Sequence variants of a nanobody designed against a DUF469 domain-containing protein

The target is a DUF469 domain-containing protein with the sequence: MATNRSRRLRKKLHIDEFQELGFSVAWRFPEGTSEEQIDQTVDAFINEVIEPNKLAFDGSGYLVWEGLICKQEIGKCTEEHQATVRSWLEGRGFEDVRISELFDVWWD

The binder, a nanobody numbered sequentially along its chain, starts as: QLQLVESGGGLVQAGGSLRLSCTASGSAALMGWFRQGPGKEREFVAVISSSGRIIYYVDSVKGRFTISRDNAKNTLYLQMNSLKSEDTAVYYCAAKISLFSEKKYWGKGTRVTVSS

Modelled complex:
């Protein structure tokens, strides 16, 4: 994992050794979407995207949803994870899909 | 904008337990604990998401520390069991109000001293 060079730069690059890279997602349901339809869609999101990719999702909302996505185990989310999440949500017809940059859940 | 006030620190014997609290002046999407031991840099201890579904611990505290939160009270907790001398530190509460903001808020800290 780390080299002697990496250890000399450890304080700055040690962030990489401790990083839990995750990202945030936000989307919105159309006006008039029922609570049952919302629940079914969120359950599908979890079952079809989150769990198969060994991710975890902590989100909430009514019509406007926002949540954090991380790995189930300590590790780093990737741009491929971001793309998969975006693709699934856009494929369901959601308009205002926002995906944050990858950020360190632990520290700046 | 967001104020965080830690409490519950003190002097405890090795093997003992202590519960830290952090009261926030408003709601926050992410909350966590950091600590800074004597002569050391601040290090991550634990983080918890809004619903508690996402929780991470640094390896050195896994199985001994439990992070939790009570969103109705805007309060974060850290239950520390089986304390060791290397757990001696100032413990800081940290929070992010929004998942799409990089702004992180810090408390002033609460001191924990573990005597052998």
């Amino acid at each position: 994992m780390a080299t002697n060079r990496s250890r000399r730069l450890r304080k700055k690059l040690h962030i990489d050794e401790f990083q839990e890279l995750g990202f945030s997602v936000a989307w919105r349901f159309p006006e008039g979407t029922s609570e049952e339809q919302i629940d079914q869609t969120v359950d599908a999101f979890i079952n079809e995207v989150i769990e198969p990719n060994k991710l975890a999702f902590d989100g909430s909302g009514y019509l406007v949803w926002e949540g954090l996505i991380c790995k189930q185990e300590i590790g780093k989310c990737t741009e491929e994870h971001q793309a998969t999440v975006r693709s699934w949500l856009e494929g369901r017809g959601f308009e205002d899909v926002r995906i944050s940059e990858l950020f360190d859940v632990w520290w700046d | 904008q967001l104020q965080l006030v830690e409490s519950g620190g003190g002097l405890v014997q090795a093997g003992g337990s202590l519960r830290l609290s952090c009261t926030a002046s408003g709601s926050a999407a992410l909350m966590g604990w950091f600590r800074q031991g004597p002569g050391k840099e601040r290090e991550f201890v634990a983080v918890i998401s809004s619903s508690g579904r996402i929780i991470y611990y640094v390896d050195s505290v896994k199985g001994r520390f439990t992070i939790s939160r009570d969103n109705a009270k805007n309060t974060l907790y850290l239950q520390m069991n089986s304390l060791k001398s290397e757990d001696t530190a100032v413990y800081y509460c940290a929070a992010k109000i929004s998942l799409f903001s990089e702004k992180k808020y810090w408390g002033k800290g609460t001191r924990v001293t573990v005597s052998s």

All structures described here are computed rather than measured, as is every judgement that a mutation strengthens binding, weakens it or leaves it alone.

The first round makes two mutations in the binder, S51D and I54T. Ser51 hydrogen-bonds to target Asp58 through both backbone and side chain, while Ile54 lies against the target's strand residues Ala56, Phe57, Asp58, Leu68 and Cys70. Predicted binding is far weaker, and the starting sequence remains the working design. The variant cannot be placed reliably on the target. A carboxylate beside Asp58 would be expected to repel it, and threonine would cover less of the largely nonpolar patch, but the two effects cannot be separated.

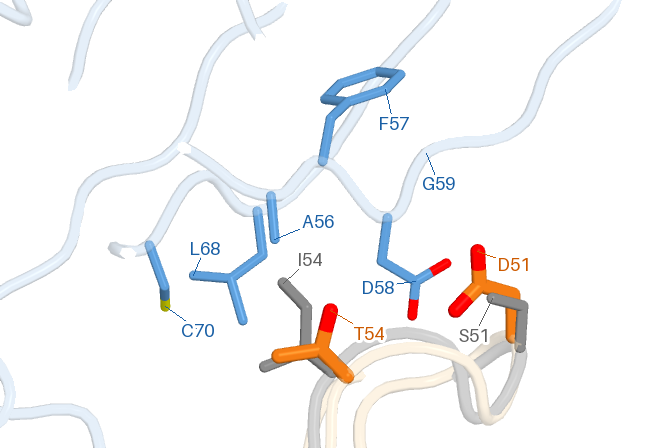
S51D and I54T are overlaid on the earlier pose near target Ala56, Asp58, Leu68 and Cys70, with old side chains gray, new ones orange and target residues blue. The close-ups each come from a single predicted structure, whose polar contacts are dashed; the discussion ignores those that don't recur across predictions.

The second round tests L99Y, at a binder leucine that rests on target Gly67 and Leu68 and forms a backbone hydrogen bond with target Ser24. Predicted affinity rises sharply, and the mutation enters the working design. Tyr99 keeps those contacts and adds both packing and a backbone hydrogen bond with target Glu66. Binder Ser98 also gains a hydrogen bond to Glu66, and binder Tyr56 gains one to target Glu20. The ring probably fills the space over Gly67, which has no side chain, more fully than leucine does.

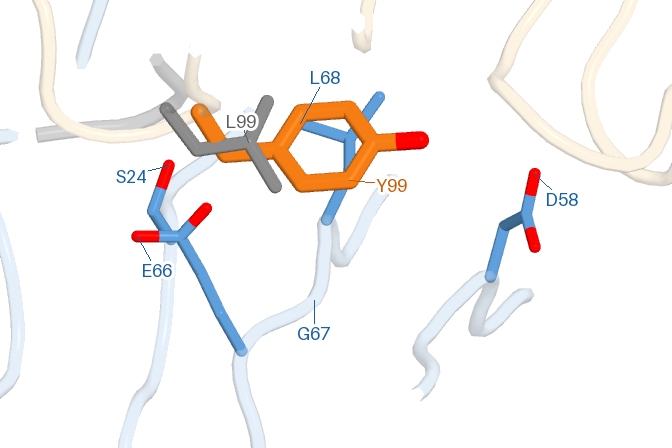
L99Y is shown with target Ser24, Glu66, Gly67 and Leu68.

Next, I54M alone replaces the isoleucine that covers target Ala56, Phe57, Asp58, Leu68 and Cys70. The variant ranks worse and is set aside. Methionine reaches the same residues, and binder Tyr99 gains a hydrogen bond to Asp58, but binder Arg53 loses its contact with Asp58 and binder Tyr56 its bond to target Glu20. A long, flexible chain may seat this region less firmly than branched isoleucine.

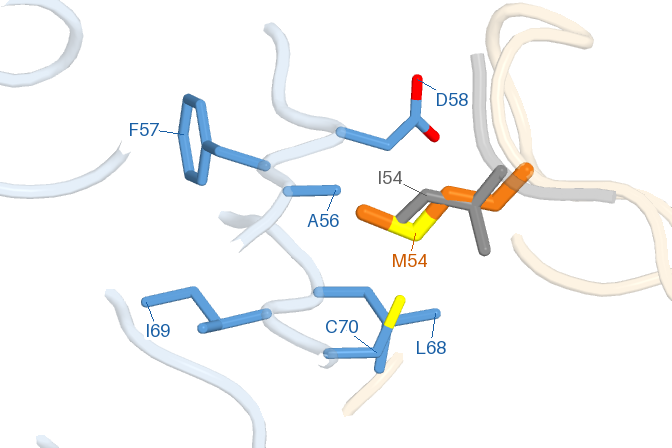
I54M is shown beside target Ala56, Phe57, Asp58, Leu68 and Cys70.

In the fourth round, A95W enlarges a binder residue that only grazes target Trp107. Predicted binding is essentially unchanged, so alanine stays. The tryptophan makes equally little contact with Trp107, although binder Val47 now meets that residue and binder Phe100 reaches target Ile99. Position 95 seems too peripheral for the added bulk to count.

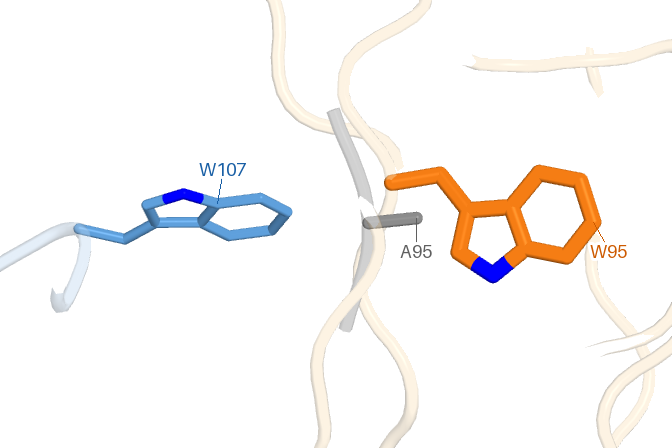
A95W is shown next to target Trp107.

The fifth round combines S49R with F100W. Binder Ser49 touches target Asp58 and hydrogen-bonds to it, while binder Phe100 sits among target Ser24, Val25, Ala26, Glu66, Arg98 and Ser100. The modelled interaction gets much weaker, and neither mutation is kept. No dependable arrangement of the complex emerges. Both replacements are larger and could crowd their sites, but this round cannot apportion the loss.

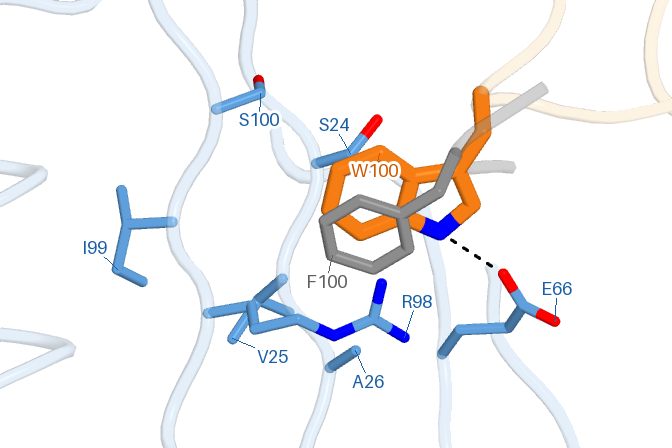
F100W is shown among target Ser24, Val25, Ala26, Glu66, Arg98 and Ser100.

S49N then changes only the serine at binder position 49, with its hydrogen bond to target Asp58. Predicted affinity falls steeply, and the serine is retained. Again the binder's placement is uncertain. Because asparagine can also donate hydrogen bonds, the result suggests that polarity is not enough here and that the small size or exact reach of the hydroxyl matters.

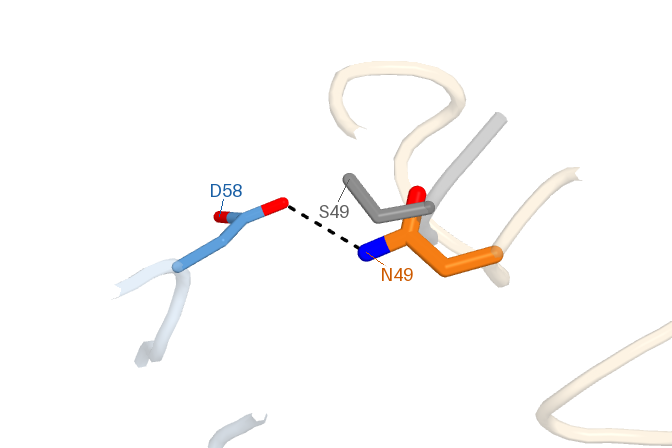
S49N is shown with target Asp58.

The seventh round, Y99V, exchanges the binder ring that lies across target Glu66, Gly67 and Leu68 for a short, branched side chain. This variant ranks far worse and is dropped. Val99 keeps the backbone hydrogen bond to target Ser24 and touches Ser24 and Gly67, but no longer engages Glu66 or Leu68. It is presumably too short to span that stretch of strand.

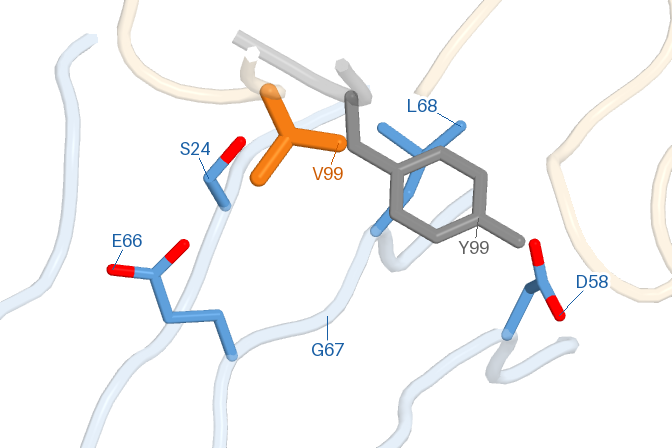
Y99V is shown against target Ser24, Glu66, Gly67 and Leu68.

With I54W, the eighth round puts an indole where the binder's isoleucine meets the target patch around Ala56, Leu68 and Cys70. Predicted binding is much weaker, leaving the working design as it was. The complex is too uncertain for new contacts to be read. Taken with the methionine result, this suggests that the patch selects for shape as well as hydrophobicity.

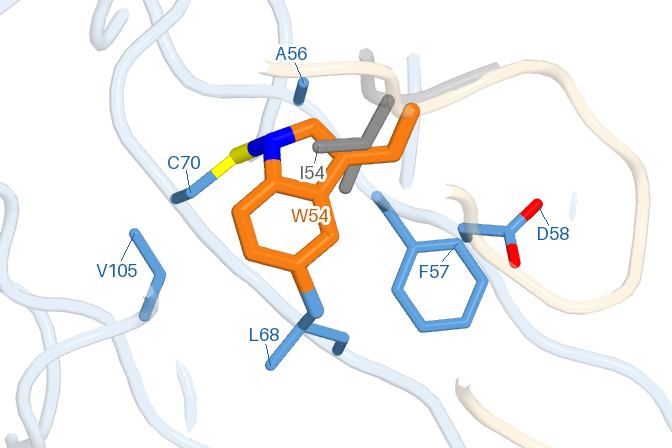
I54W is shown with target Ala56, Phe57, Asp58, Leu68, Cys70 and Val105.

The ninth round makes Y99R, replacing the binder tyrosine that covers target Glu66 to Leu68 and has backbone hydrogen bonds with target Ser24 and Glu66. There is a large fall in predicted affinity, and tyrosine stays. Arginine might have paired with Glu66 or nearby target Asp58, but the variant yields no trustworthy pose. A flexible, charged chain is probably a poor substitute for a ring over Gly67 and Leu68.

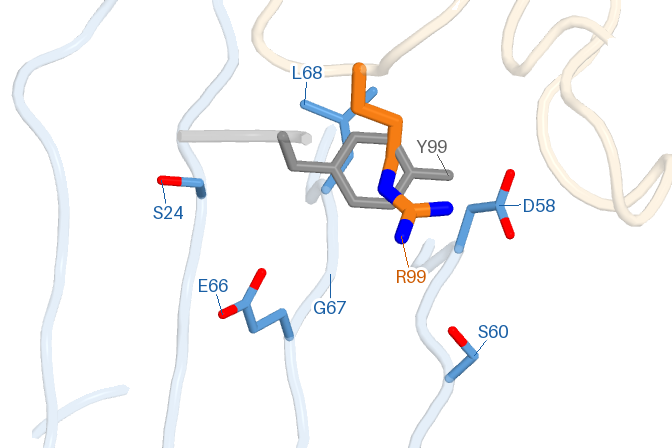
Y99R is shown near target Ser24, Asp58, Glu66, Gly67 and Leu68.

M31W and Y99D come together in the tenth round. Binder Met31 makes only glancing contact with target Trp107, whereas Tyr99 lies along target Glu66, Gly67 and Leu68. The pair ranks worse and is not carried forward. Trp31 has no persistent contact with the target, and Asp99 keeps only the backbone bond to target Ser24. Elsewhere, binder Leu30 meets target Val105 and binder Ala94 leaves Trp107. Loss of the ring is a plausible cause, although the share of M31W is unknown.

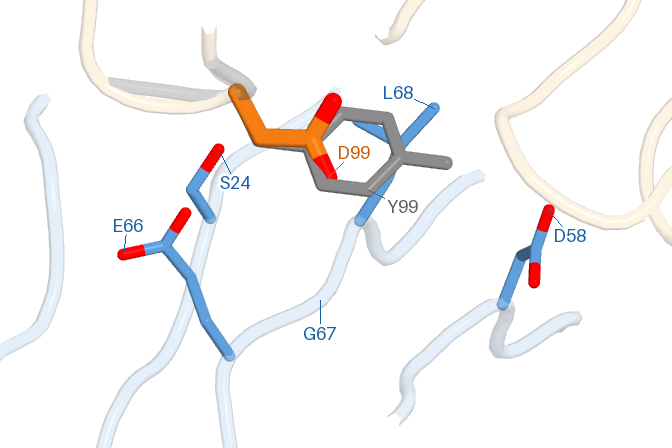
Y99D is shown beside target Ser24, Glu66, Gly67 and Leu68.

The eleventh round, R53I, removes the charge from a binder residue that leans on target Asp58. The modelled interaction holds about steady, and the working design keeps arginine. Ile53 rests against the same aspartate, which suggests that this contact does not depend on a positive charge.

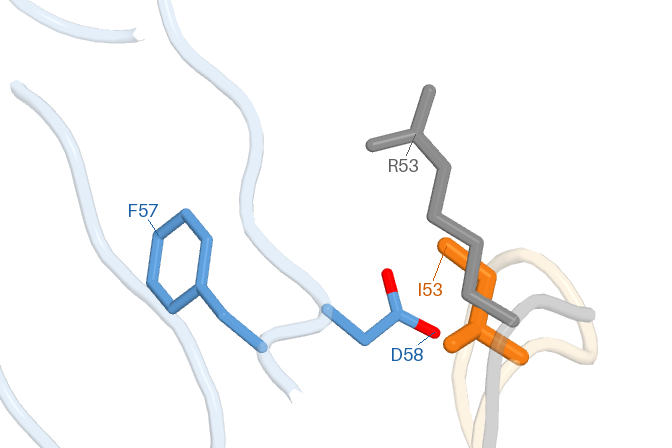
R53I is shown with target Phe57 and Asp58.

F100Y follows, adding a hydroxyl to the binder ring that contacts target Ser24, Val25, Ala26, Glu66, Arg98 and Ser100. Predicted binding is weaker, so phenylalanine remains. Of those partners, Tyr100 retains only Ser24 and Ser100. The hydrogen bonds from binder Ser98 to Glu66 and binder Tyr99 to Ser24 disappear, as does the contact of binder Tyr56 with target Val105. New contacts, from binder Val47 to target Trp106 and Tyr99 to target Asp58, do not compensate. The hydroxyl may fit poorly in this partly nonpolar site and shift the loop.

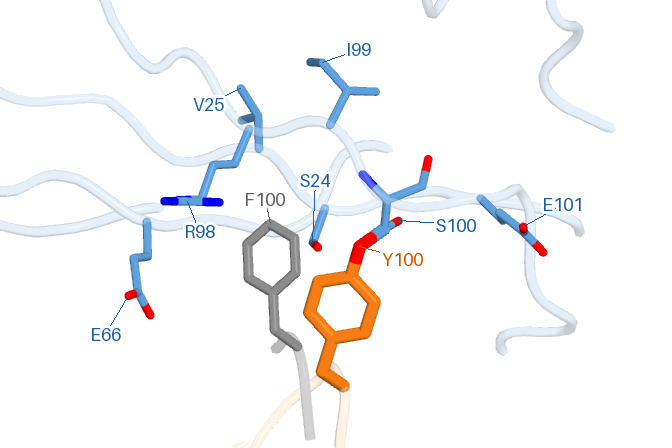
F100Y is shown among target Ser24, Val25, Glu66, Arg98 and Ser100.

The thirteenth round tests S51L, at the binder serine whose backbone and hydroxyl both hydrogen-bond to target Asp58. Predicted affinity rises, and the mutation joins L99Y in the working design. Leu51 keeps the backbone bond and lays its side chain against Asp58. A neighbouring backbone bond to that aspartate passes from binder Ser50 to Arg53, and binder Phe100 reaches target Ile99. The added packing and adjusted loop apparently outweigh the lost hydroxyl.

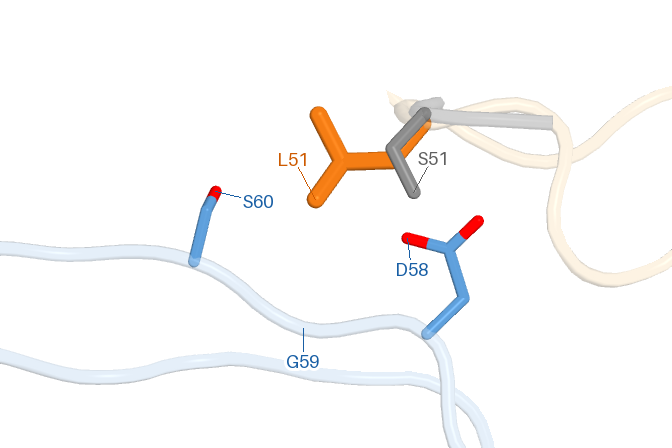
S51L is shown alongside target Asp58, Gly59 and Ser60.

The fourteenth round pairs S50H with A94L. Binder Ser50 only brushes target Asp58, and binder Ala94 sits against target Trp107. The variant ranks about level with the working design, and neither mutation is adopted. His50 makes marginal contact with target Asp58 and Ser60, Leu94 has no lasting target contact, and binder Leu30, Lys96 and Lys104 all part from Trp107. The contacts do not explain why these losses cost so little.

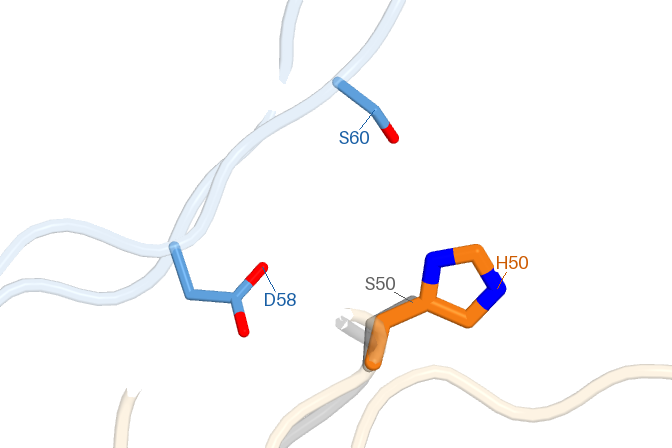
S50H is shown near target Asp58 and Ser60.

In the fifteenth round, S98N and Y99L alter adjacent binder residues. Ser98 hydrogen-bonds to target Glu66, and Tyr99 covers target Glu66, Gly67 and Leu68. The modelled interaction gets weaker, and both mutations are discarded. Asn98 scarcely reaches Glu66, while Leu99 keeps Gly67, Leu68 and the backbone bond to target Ser24 but loses Glu66. A looser hold on that glutamate would agree with the earlier comparison of leucine and tyrosine, though S98N is not tested alone.

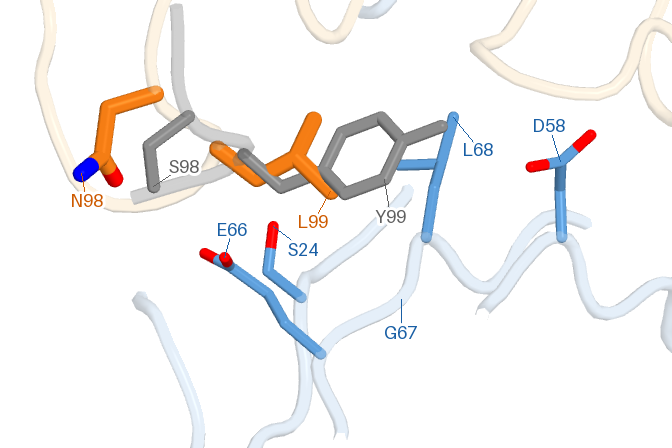
S98N and Y99L are shown with target Ser24, Glu66, Gly67 and Leu68.

The sixteenth round combines S50R and R53I. Binder Ser50 lies at the edge of contact with target Asp58, while binder Arg53 touches that aspartate and forms a backbone hydrogen bond with it. Predicted binding is stronger, and both mutations are kept. Arg50 only skims target Asp58 and Ser60, and Ile53 preserves its predecessor's contacts. Binder Tyr99 gains a hydrogen bond to Asp58, and binder Phe100 loses target Ile99. R53I alone made little difference before Leu51 was present, so the gain may come from Arg50 or from the combination; the contacts do not settle which.

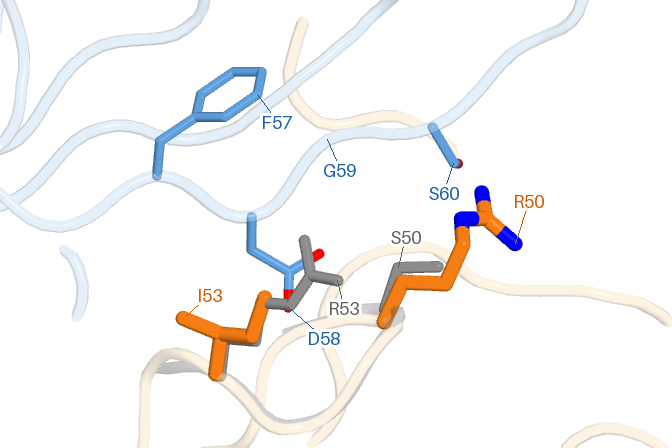
S50R and R53I are shown beside target Phe57, Asp58, Gly59 and Ser60.

The best design overall carries S50R, S51L, R53I and L99Y. It ranks far better than the start, and its interface is predicted with confidence. Its sequence is: QLQLVESGGGLVQAGGSLRLSCTASGSAALMGWFRQGPGKEREFVAVISRLGIIIYYVDSVKGRFTISRDNAKNTLYLQMNSLKSEDTAVYYCAAKISYFSEKKYWGKGTRVTVSS

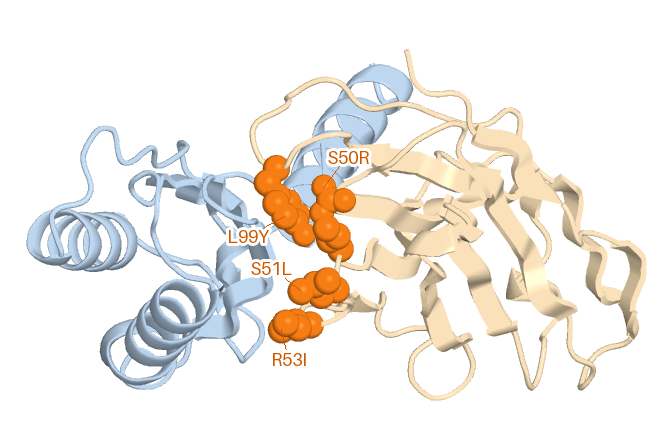
The final complex is shown with the target pale blue, the binder pale orange and the side chains that differ from the start as orange spheres.

The predictions favor a binder that holds the target's strands with two loops. In one, Tyr99 lays an aromatic ring over target Glu66 to Leu68, Ser98 hydrogen-bonds to Glu66, and Phe100 offers an unsubstituted ring to the site around target Val25 and Ala26. In the other, a small Ser49 and the backbone of residues 51 to 53 hydrogen-bond to target Asp58, Leu51 adds nonpolar contact, and branched Ile54 covers target Ala56, Leu68 and Cys70. Arg50 and Ile53 are favored as a pair. Binder Phe34, Phe44 and Tyr56, never varied here, add contacts with the target loop from Val105 to Trp107, where extra bulk at binder positions 94 and 95 shows no evident benefit.

The substitutions to avoid, on the same computed evidence, are larger residues at binder position 49, longer or bulkier ones at 54, aliphatic or charged ones at 99, and a ring hydroxyl at 100. Aspartate at 51, threonine at 54 and tryptophan at 100 are also suspect, though each appears only alongside another mutation. Despite the acidic residues at this site, close fit seems to matter more to predicted binding than complementary charge.